The binding site on the ribosomal silencing factor RsfS from an Erysipelotrichaceae bacterium posed a mixed chemical problem. It combined aromatic and aliphatic side chains with several acidic ones, so a binder had to cover nonpolar surface while leaving the carboxylates access to water or a polar partner.

Target sequence: MQNQQLLIKQVLSDKKATDIVVFDFKGGLFIHETMIVASVNNTRLLDAISDYVMDALEAKDYPIHHVEGDAECGWILIDTPEILIHLFLEDSRAFYQLDQLWADKKVETYVD

Starting minibinder, 64 residues: SNEEQIKRAKKLLKKLEKEYKKLQEAAESGDEDEKKKKKRKKIMKILKKVMKEIRYIIRKLEAQ

The two are predicted to dock like this:
């Protein structure tokens, strides 16, 4: 769990994702135990970052259930058994405001 | 508090439902090229999944 979360955060930070926020859903209020949300400033980088995250997870034999969205739509959802990963273009993140919903569940804002 | 979390979840759910409906209406118009249609379908699929999760959370909070 924590090693998988750290791996994802490290890849996102190394590849220049911004505003990386981690939410912890103690008590089973959410299907996943953790949600990670990050911003990316262009579609080319969003596409590349999603591949880097998936490659890093696969290299460590962490399972991935499925991937929804793509860089062109500005929103990529990577669904793993324990961690739900939302990668957004900055404008899409501001529009949907998912992370505001769970402000009191935020355990970390990852800053470079 | 549970009550504050429920209010925020319901507000977000309503926003997402409104956006989903707008995208459905765009589909019915038929004025989209194939690339734009693919984008719309992918966003609708993500929205549907997220809305389901928010509804689940609301149900759990209200049961407490």
């Amino acid at each position: 769990m924590q090693n998988q979360q750290l791996l994802i955060k490290q890849v996102l930070s190394d590849k220049k994702a911004t505003d990386i926020v981690v939410f912890d859903f103690k008590g089973g209020l959410f299907i996943h135990e953790t949600m990670i949300v990050a911003s990316v400033n262009n579609t080319r980088l969003l596409d590349a970052i999603s591949d880097y995250v998936m490659d890093a997870l696969e290299a460590k034999d962490y399972p991935i259930h499925h991937v929804e969205g793509d860089a062109e739509c500005g929103w990529i959802l990577i669904d793993t058994p324990e961690i739900l990963i939302h990668l957004f273009l900055e404008d899409s993140r501001a529009f949907y405001q998912l992370d505001q919903l769970w402000a009191d569940k935020k355990v970390e804002t990852y800053v470079d | 508090s549970n009550e504050e979390q429920i209010k925020r979840a319901k507000k977000l759910l309503k926003k997402l439902e409104k956006e989903y409906k707008k995208l459905q209406e765009a589909a019915e118009s038929g004025d989209e090229d194939e690339k734009k249609k693919k984008k719309r379908k992918k966003i609708m699929k993500i929205l549907k999944k997220v809305m389901k999760e928010i509804r689940y959370i609301i149900r759990k909070l209200e049961a407490q």

All structures and all shifts in binding described here came from computation, not experiment. In the starting design, binder helix 1 lay against target F95, L98, L101 and D104. Helix 2 ran from target C73 across W75 to the loop bearing L29 and F30. This design was the first lead, and each candidate was built from and compared with the current lead.

## Candidate 1: position 46

The replacement I46->R altered a helix 2 isoleucine that rested against target E68, G69 and W75. The candidate underperformed severely in silico and was dropped. No reliable bound arrangement emerged, so new contacts could not be assigned. Despite the nearby acid, a long, charged side chain was probably a poor substitute for nonpolar contact with W75.

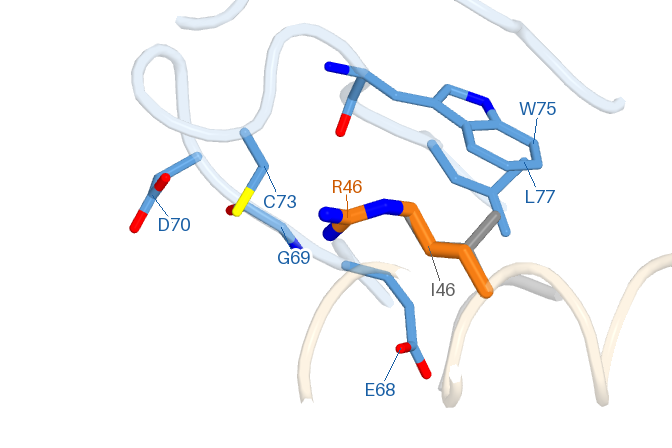
Binder I46->R near target E68, G69 and W75, with the old side chain in gray, the new one in orange and target residues in blue. Here and below, any dashes link polar atoms that lie close in one sampled model; some don't hold up in repeat predictions, and the text doesn't count them.

## Candidate 2: positions 50 and 57

V50->W + I57->F enlarged two helix 2 residues. V50 had touched target W75, and I57 target F30 and W102. The pair came out behind in the prediction and was not kept. W50 additionally reached target F30, M35, L84, H86, L98 and W102, while F57 added L29. Wider contact did not explain the loss; crowding was possible, but neither replacement was tested alone.

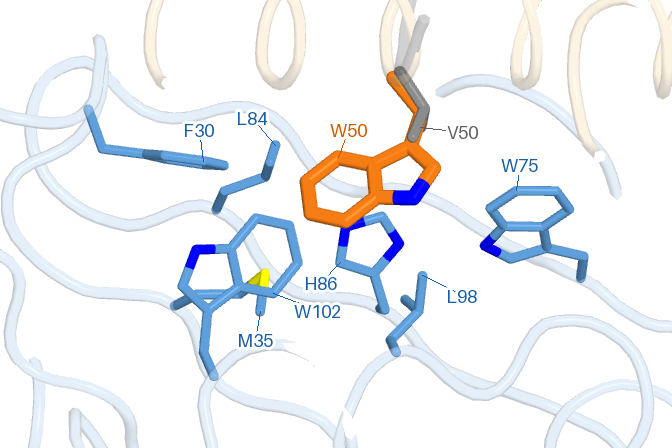
Binder V50->W among target F30, M35, W75, L84, H86, L98 and W102.

## Candidate 3: positions 5 and 15

Q5->Y + K15->A replaced helix 1 residues that hydrogen-bonded to target D104 and the backbone of target F95, respectively. Predicted binding was essentially unchanged, and the current lead stayed. Y5 lay against target L101 and D104, whereas A15 had no lasting contact. Either the hydrogen bonds contributed little or new packing offset their removal.

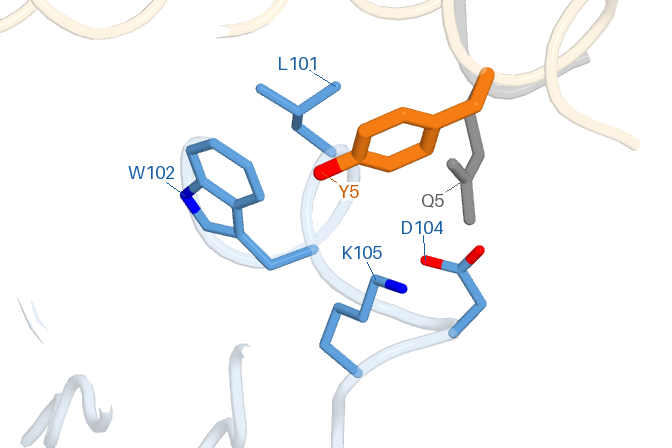
Binder Q5->Y beside target L101, W102, D104 and K105.

## Candidate 4: position 61

Near the end of helix 2, L61->M replaced a leucine in contact with target L29. The candidate came out level in the prediction and was not adopted. Methionine only grazed L29, suggesting that this peripheral contact mattered little.

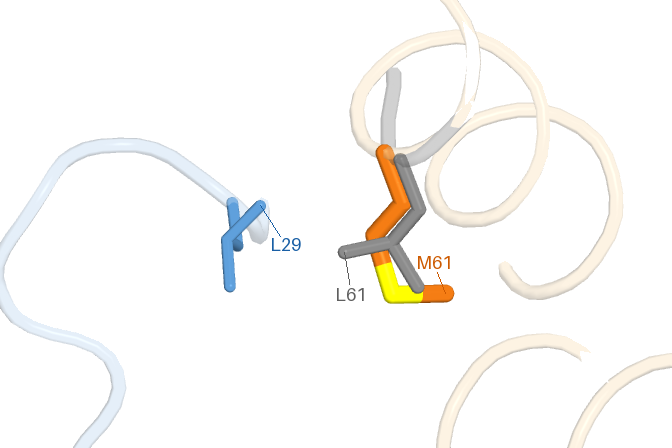
Binder L61->M beside target L29.

## Candidate 5: positions 46 and 61

I46->W + L61->F put aromatic rings where I46 had met target E68, G69 and W75 and where L61 had met target L29. A large predicted loss ruled the pair out. The binder could not be placed on the target with confidence. Excess bulk at position 46 was a plausible cause, given the arginine result, although F61 may have contributed.

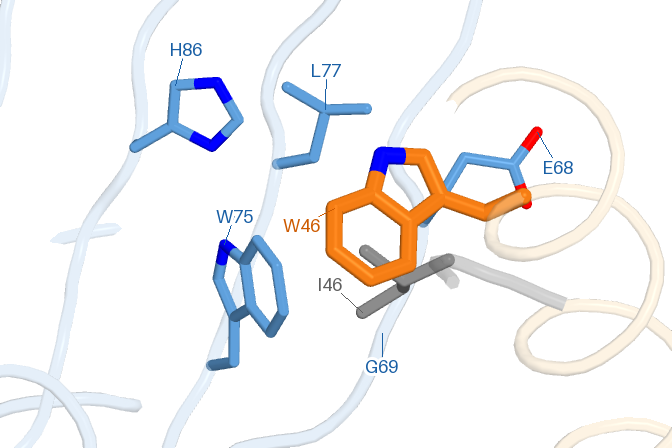
Binder I46->W near target E68, G69, W75, L77 and H86.

## Candidate 6: position 9

A9->L extended a helix 1 alanine that made only marginal contact with target L101. This candidate underperformed in silico, so alanine was retained. Leucine made fuller contact with L101, which did not account for the loss. The larger side chain may have hindered close seating of the helix.

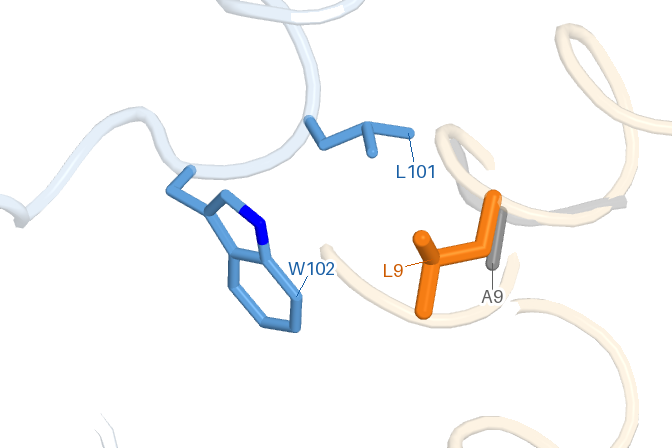
Binder A9->L beside target L101 and W102.

## Candidate 7: position 49

K49->R replaced a helix 2 lysine that lay against target L77 and D79 and formed a salt bridge with the latter. The prediction showed no clear change, and lysine stayed. Arginine preserved the salt bridge without the packing, so either cation appeared adequate beside this acid.

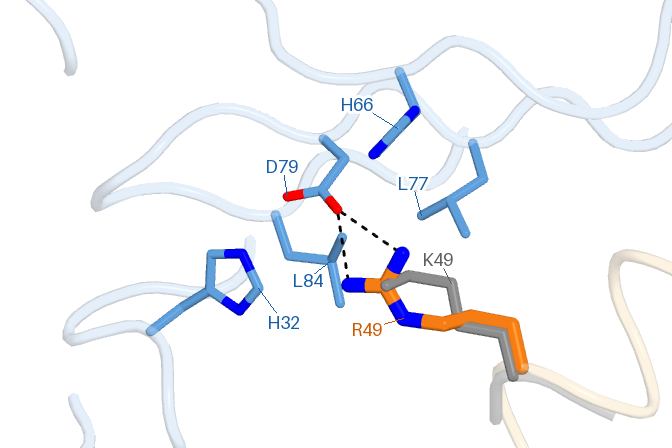
Binder K49->R near target L77 and D79.

## Candidate 8: position 12

In helix 1, L12->Y replaced a leucine nestled against target L98 and L101. The candidate outperformed the starting design in silico and became the current lead. Tyrosine kept those contacts, extended to target Y96 and Q97, and hydrogen-bonded to the Y96 backbone. Its ring probably preserved the nonpolar fit while its hydroxyl added a polar anchor. Elsewhere, binder I57 reached target L29, and binder K15 lost its hydrogen bond to target F95.

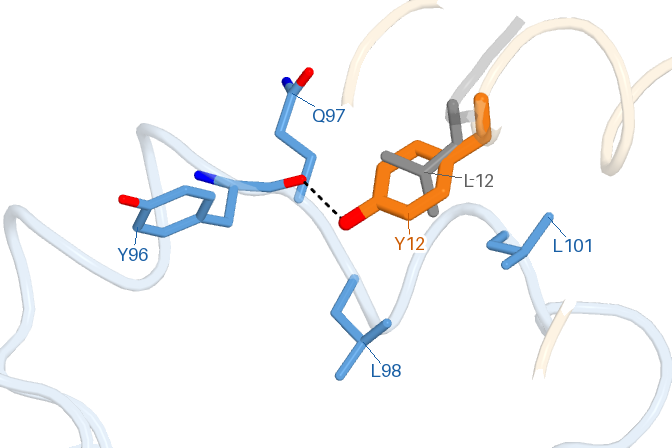
Binder L12->Y among target Y96, Q97, L98 and L101.

## Candidate 9: position 46

With Y12 now in the binder, I46->S shortened the residue facing target E68, G69 and W75. It came out far behind in the prediction and was discarded. Serine touched only W75, and binder K45 no longer rested on target E68. A small polar group probably covered the tryptophan and its surroundings too poorly.

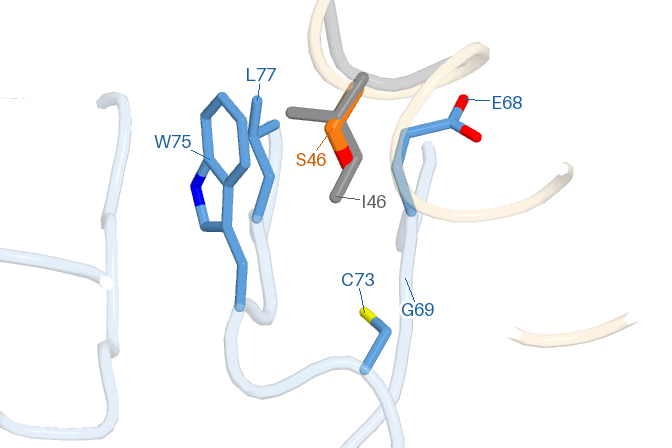
Binder I46->S near target E68, G69 and W75.

## Candidate 10: positions 19 and 45

E19->K + K45->P changed both helices, where E19 had touched target F95 and K45 target E68. There was neither a predicted gain nor a loss, and the pair was set aside. K19 contacted target F95 and Y96, P45 only brushed E68, and binder I43 reached target W75. Proline usually destabilizes a helix, so its apparent tolerance here warranted caution.

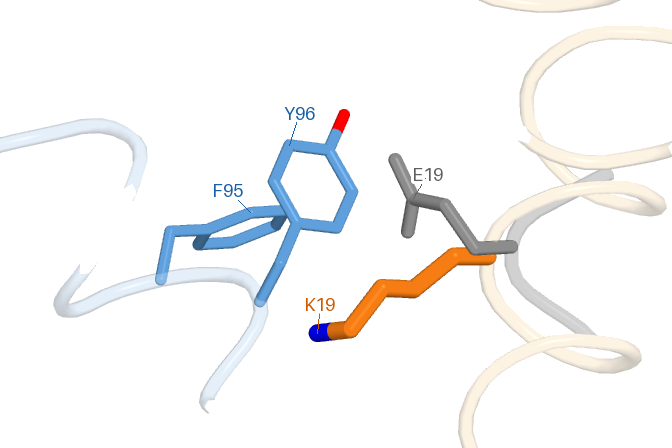
Binder E19->K beside target F95 and Y96.

## Candidate 11: position 49

K49->R was applied to the Y12-containing lead, in which lysine still touched target L77 and paired with D79. The two designs performed alike in silico, leaving the current lead in place. Arginine retained both the L77 contact and the salt bridge, consistent with interchangeable cations. Binder E53 also no longer sat near the like-charged D79, without evident benefit.

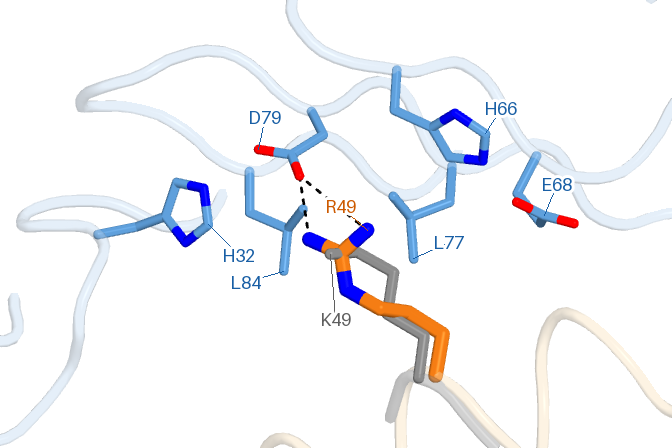
Binder K49->R with target H66, E68, L77 and D79.

## Candidate 12: positions 35 and 49

K35->N + K49->R altered two helix 2 lysines, the first scarcely reaching target E72 and the second engaging target L77 and D79. Predicted binding held steady, and neither replacement was kept. N35 had no persistent partner, while R49 paired with D79 and hydrogen-bonded to target H66. The conserved salt bridge seemed more relevant than the secondary contacts of arginine.

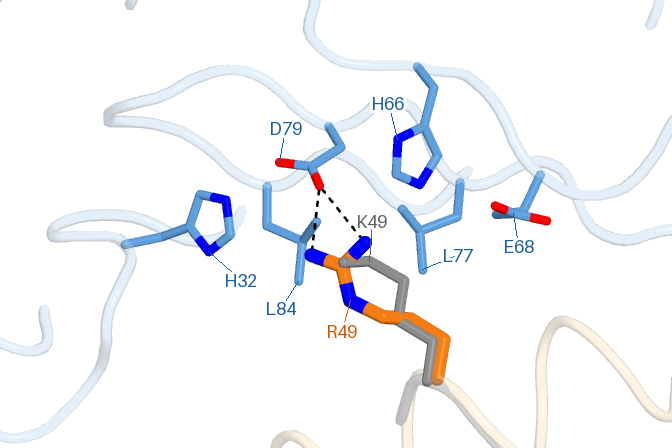
Binder K49->R near target H32, H66, L77 and D79.

## Candidate 13: positions 46 and 57

I46->V + I57->N replaced two helix 2 isoleucines. I46 had contacted target E68, G69 and W75, and I57 target L29, F30 and W102. The pair came out ahead in the prediction and joined Y12 in the current lead.

V46 kept E68 and W75, and N57 kept F30 and W102. Binder A9 gained contact with W102 and binder L61 with F30, while binder E53 and Y56 left F30 and binder K42 left G69. Slightly smaller side chains may have let the helices settle differently, with valine preserving the branched, nonpolar character that serine lacked. The gain could not be assigned to either replacement alone.

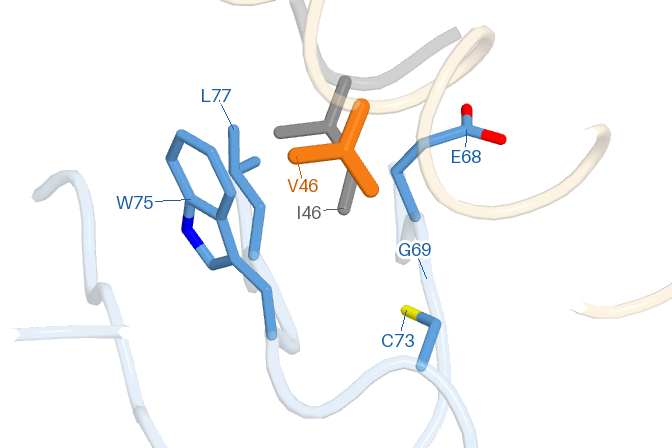
Binder I46->V near target E68, G69 and W75.

## Candidate 14: position 45

K45->R replaced a helix 2 lysine lying against target E68. The candidate matched the current lead in silico and was not carried forward. Arginine formed a salt bridge with E68, whose value may have been offset by the cost of drawing both charges out of water.

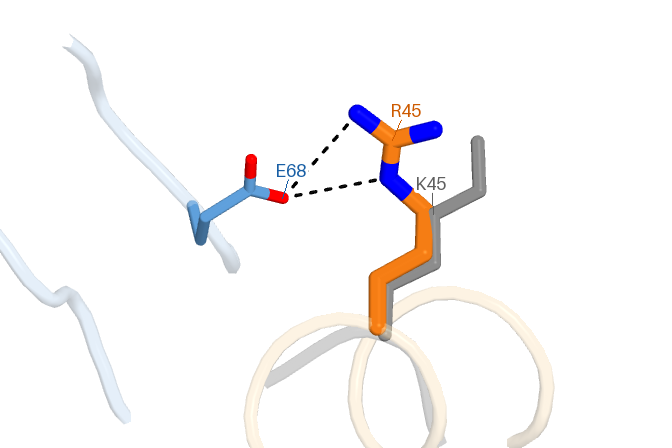
Binder K45->R beside target E68.

## Candidate 15: positions 35 and 53

K35->R + E53->F changed a lysine that skimmed target E72 and a glutamate close to the negative charge of target D79. The prediction hardly moved, and the current lead stood. R35 formed a salt bridge with E72, and F53 contacted target I31, H32, D79 and L84. However, binder K49 lost its salt bridge to D79 and binder Y12 its contact with target Q97, so the effects may have cancelled.

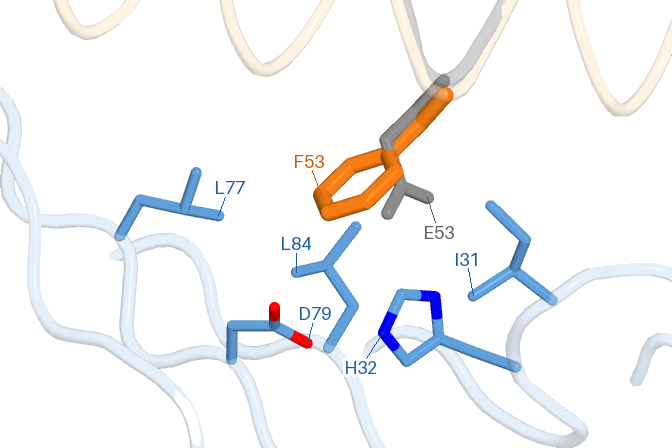
Binder E53->F among target I31, H32, L77, D79 and L84.

## Candidate 16: position 14

K14->R altered a helix 1 residue with no stable contact to the target. Predicted binding remained about the same, and lysine was retained. Arginine also stayed clear of the target, as might be expected for a conservative replacement outside the interface.

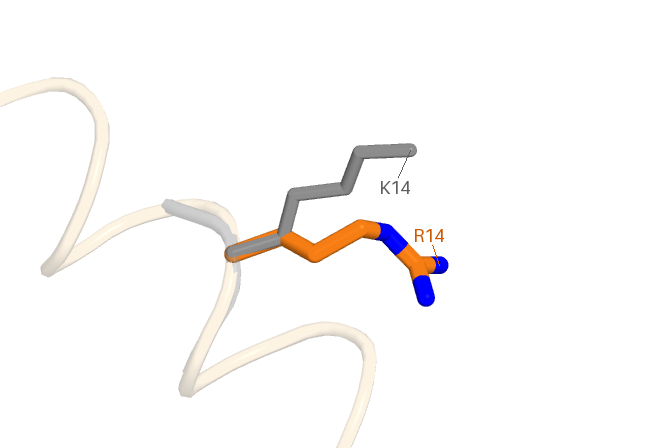
Binder K14->R, with no target residue near enough to be shown.

## Candidate 17: position 39

K39->A truncated a helix 2 lysine that leaned on target C73. The result was a large predicted loss, and the candidate was rejected. Alanine hardly reached C73, and other contacts disappeared: binder A9 with target W102, binder K45 with target E68, and binder L47 with target W75. The long lysine may have helped position the whole binder, and its charge may have suited this acidic region.

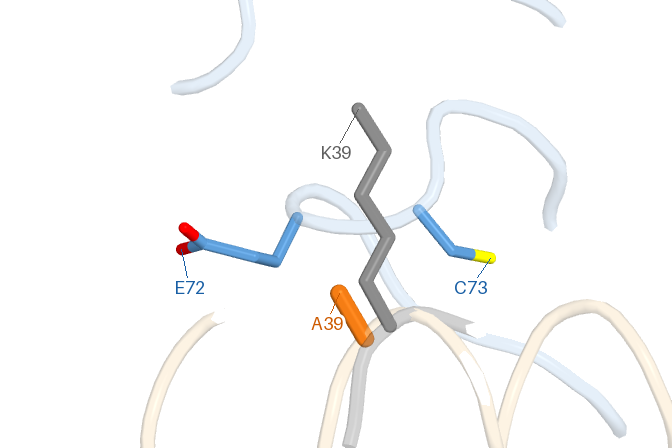
Binder K39->A beside target E72 and C73.

## Candidate 18: positions 35 and 43

In K35->R + I43->L, the original lysine had only glanced off target E72, while the isoleucine touched target C73 and Y96. The pair finished level with the current lead in the prediction and was not adopted. R35 remained marginal, and L43 kept only Y96. New contacts elsewhere, including binder L16 with Y96 and binder R8 with target L101, may have compensated.

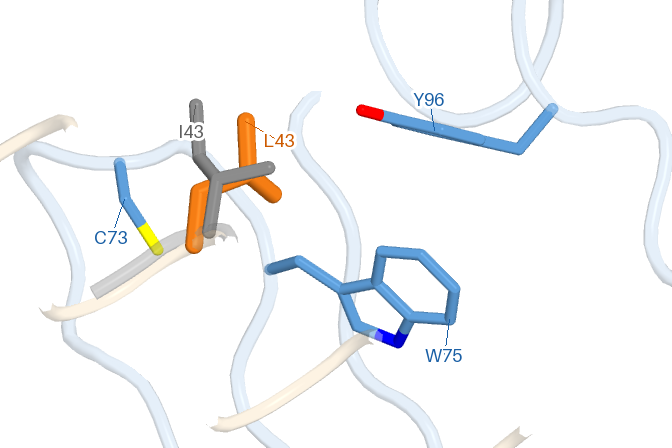
Binder I43->L near target C73, W75 and Y96.

## The final design and the preferences of the site

Candidate 13 was the best design overall. It carried L12->Y + I46->V + I57->N and far outperformed the starting design in silico, with a confidently modelled interface.

Final sequence: SNEEQIKRAKKYLKKLEKEYKKLQEAAESGDEDEKKKKKRKKIMKVLKKVMKEIRYNIRKLEAQ

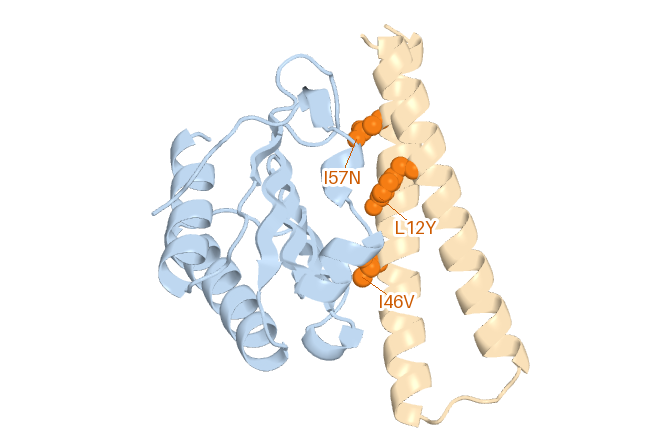
The final complex, with the target in pale blue, the binder in pale orange and side chains that differ from the start as orange spheres.

The predictions favored tyrosine at binder position 12, covering target L98 and L101 and hydrogen-bonding to the Y96 backbone. On helix 2, they favored a compact, branched, nonpolar residue at 46 against target W75, and lysine over alanine at 39 against target C73. Asparagine at 57, beside target F30 and W102, was supported only in combination with V46. Binder L47 and V50 completed the packing on W75, and binder R8 paired with target D104, although R8 and L47 were never varied. Either lysine or arginine served at 49 opposite target D79.

The predictions disfavored arginine or serine at binder position 46 and leucine at 9. Tryptophan at 46 and aromatic residues at 50 and 57 also fared poorly, though only paired replacements tested them. Candidates with extra salt bridges from 35 or 45 brought no net predicted gain. Overall, the modelled site favored side chains matched in size and polarity to their surroundings over those that merely touched more of the target.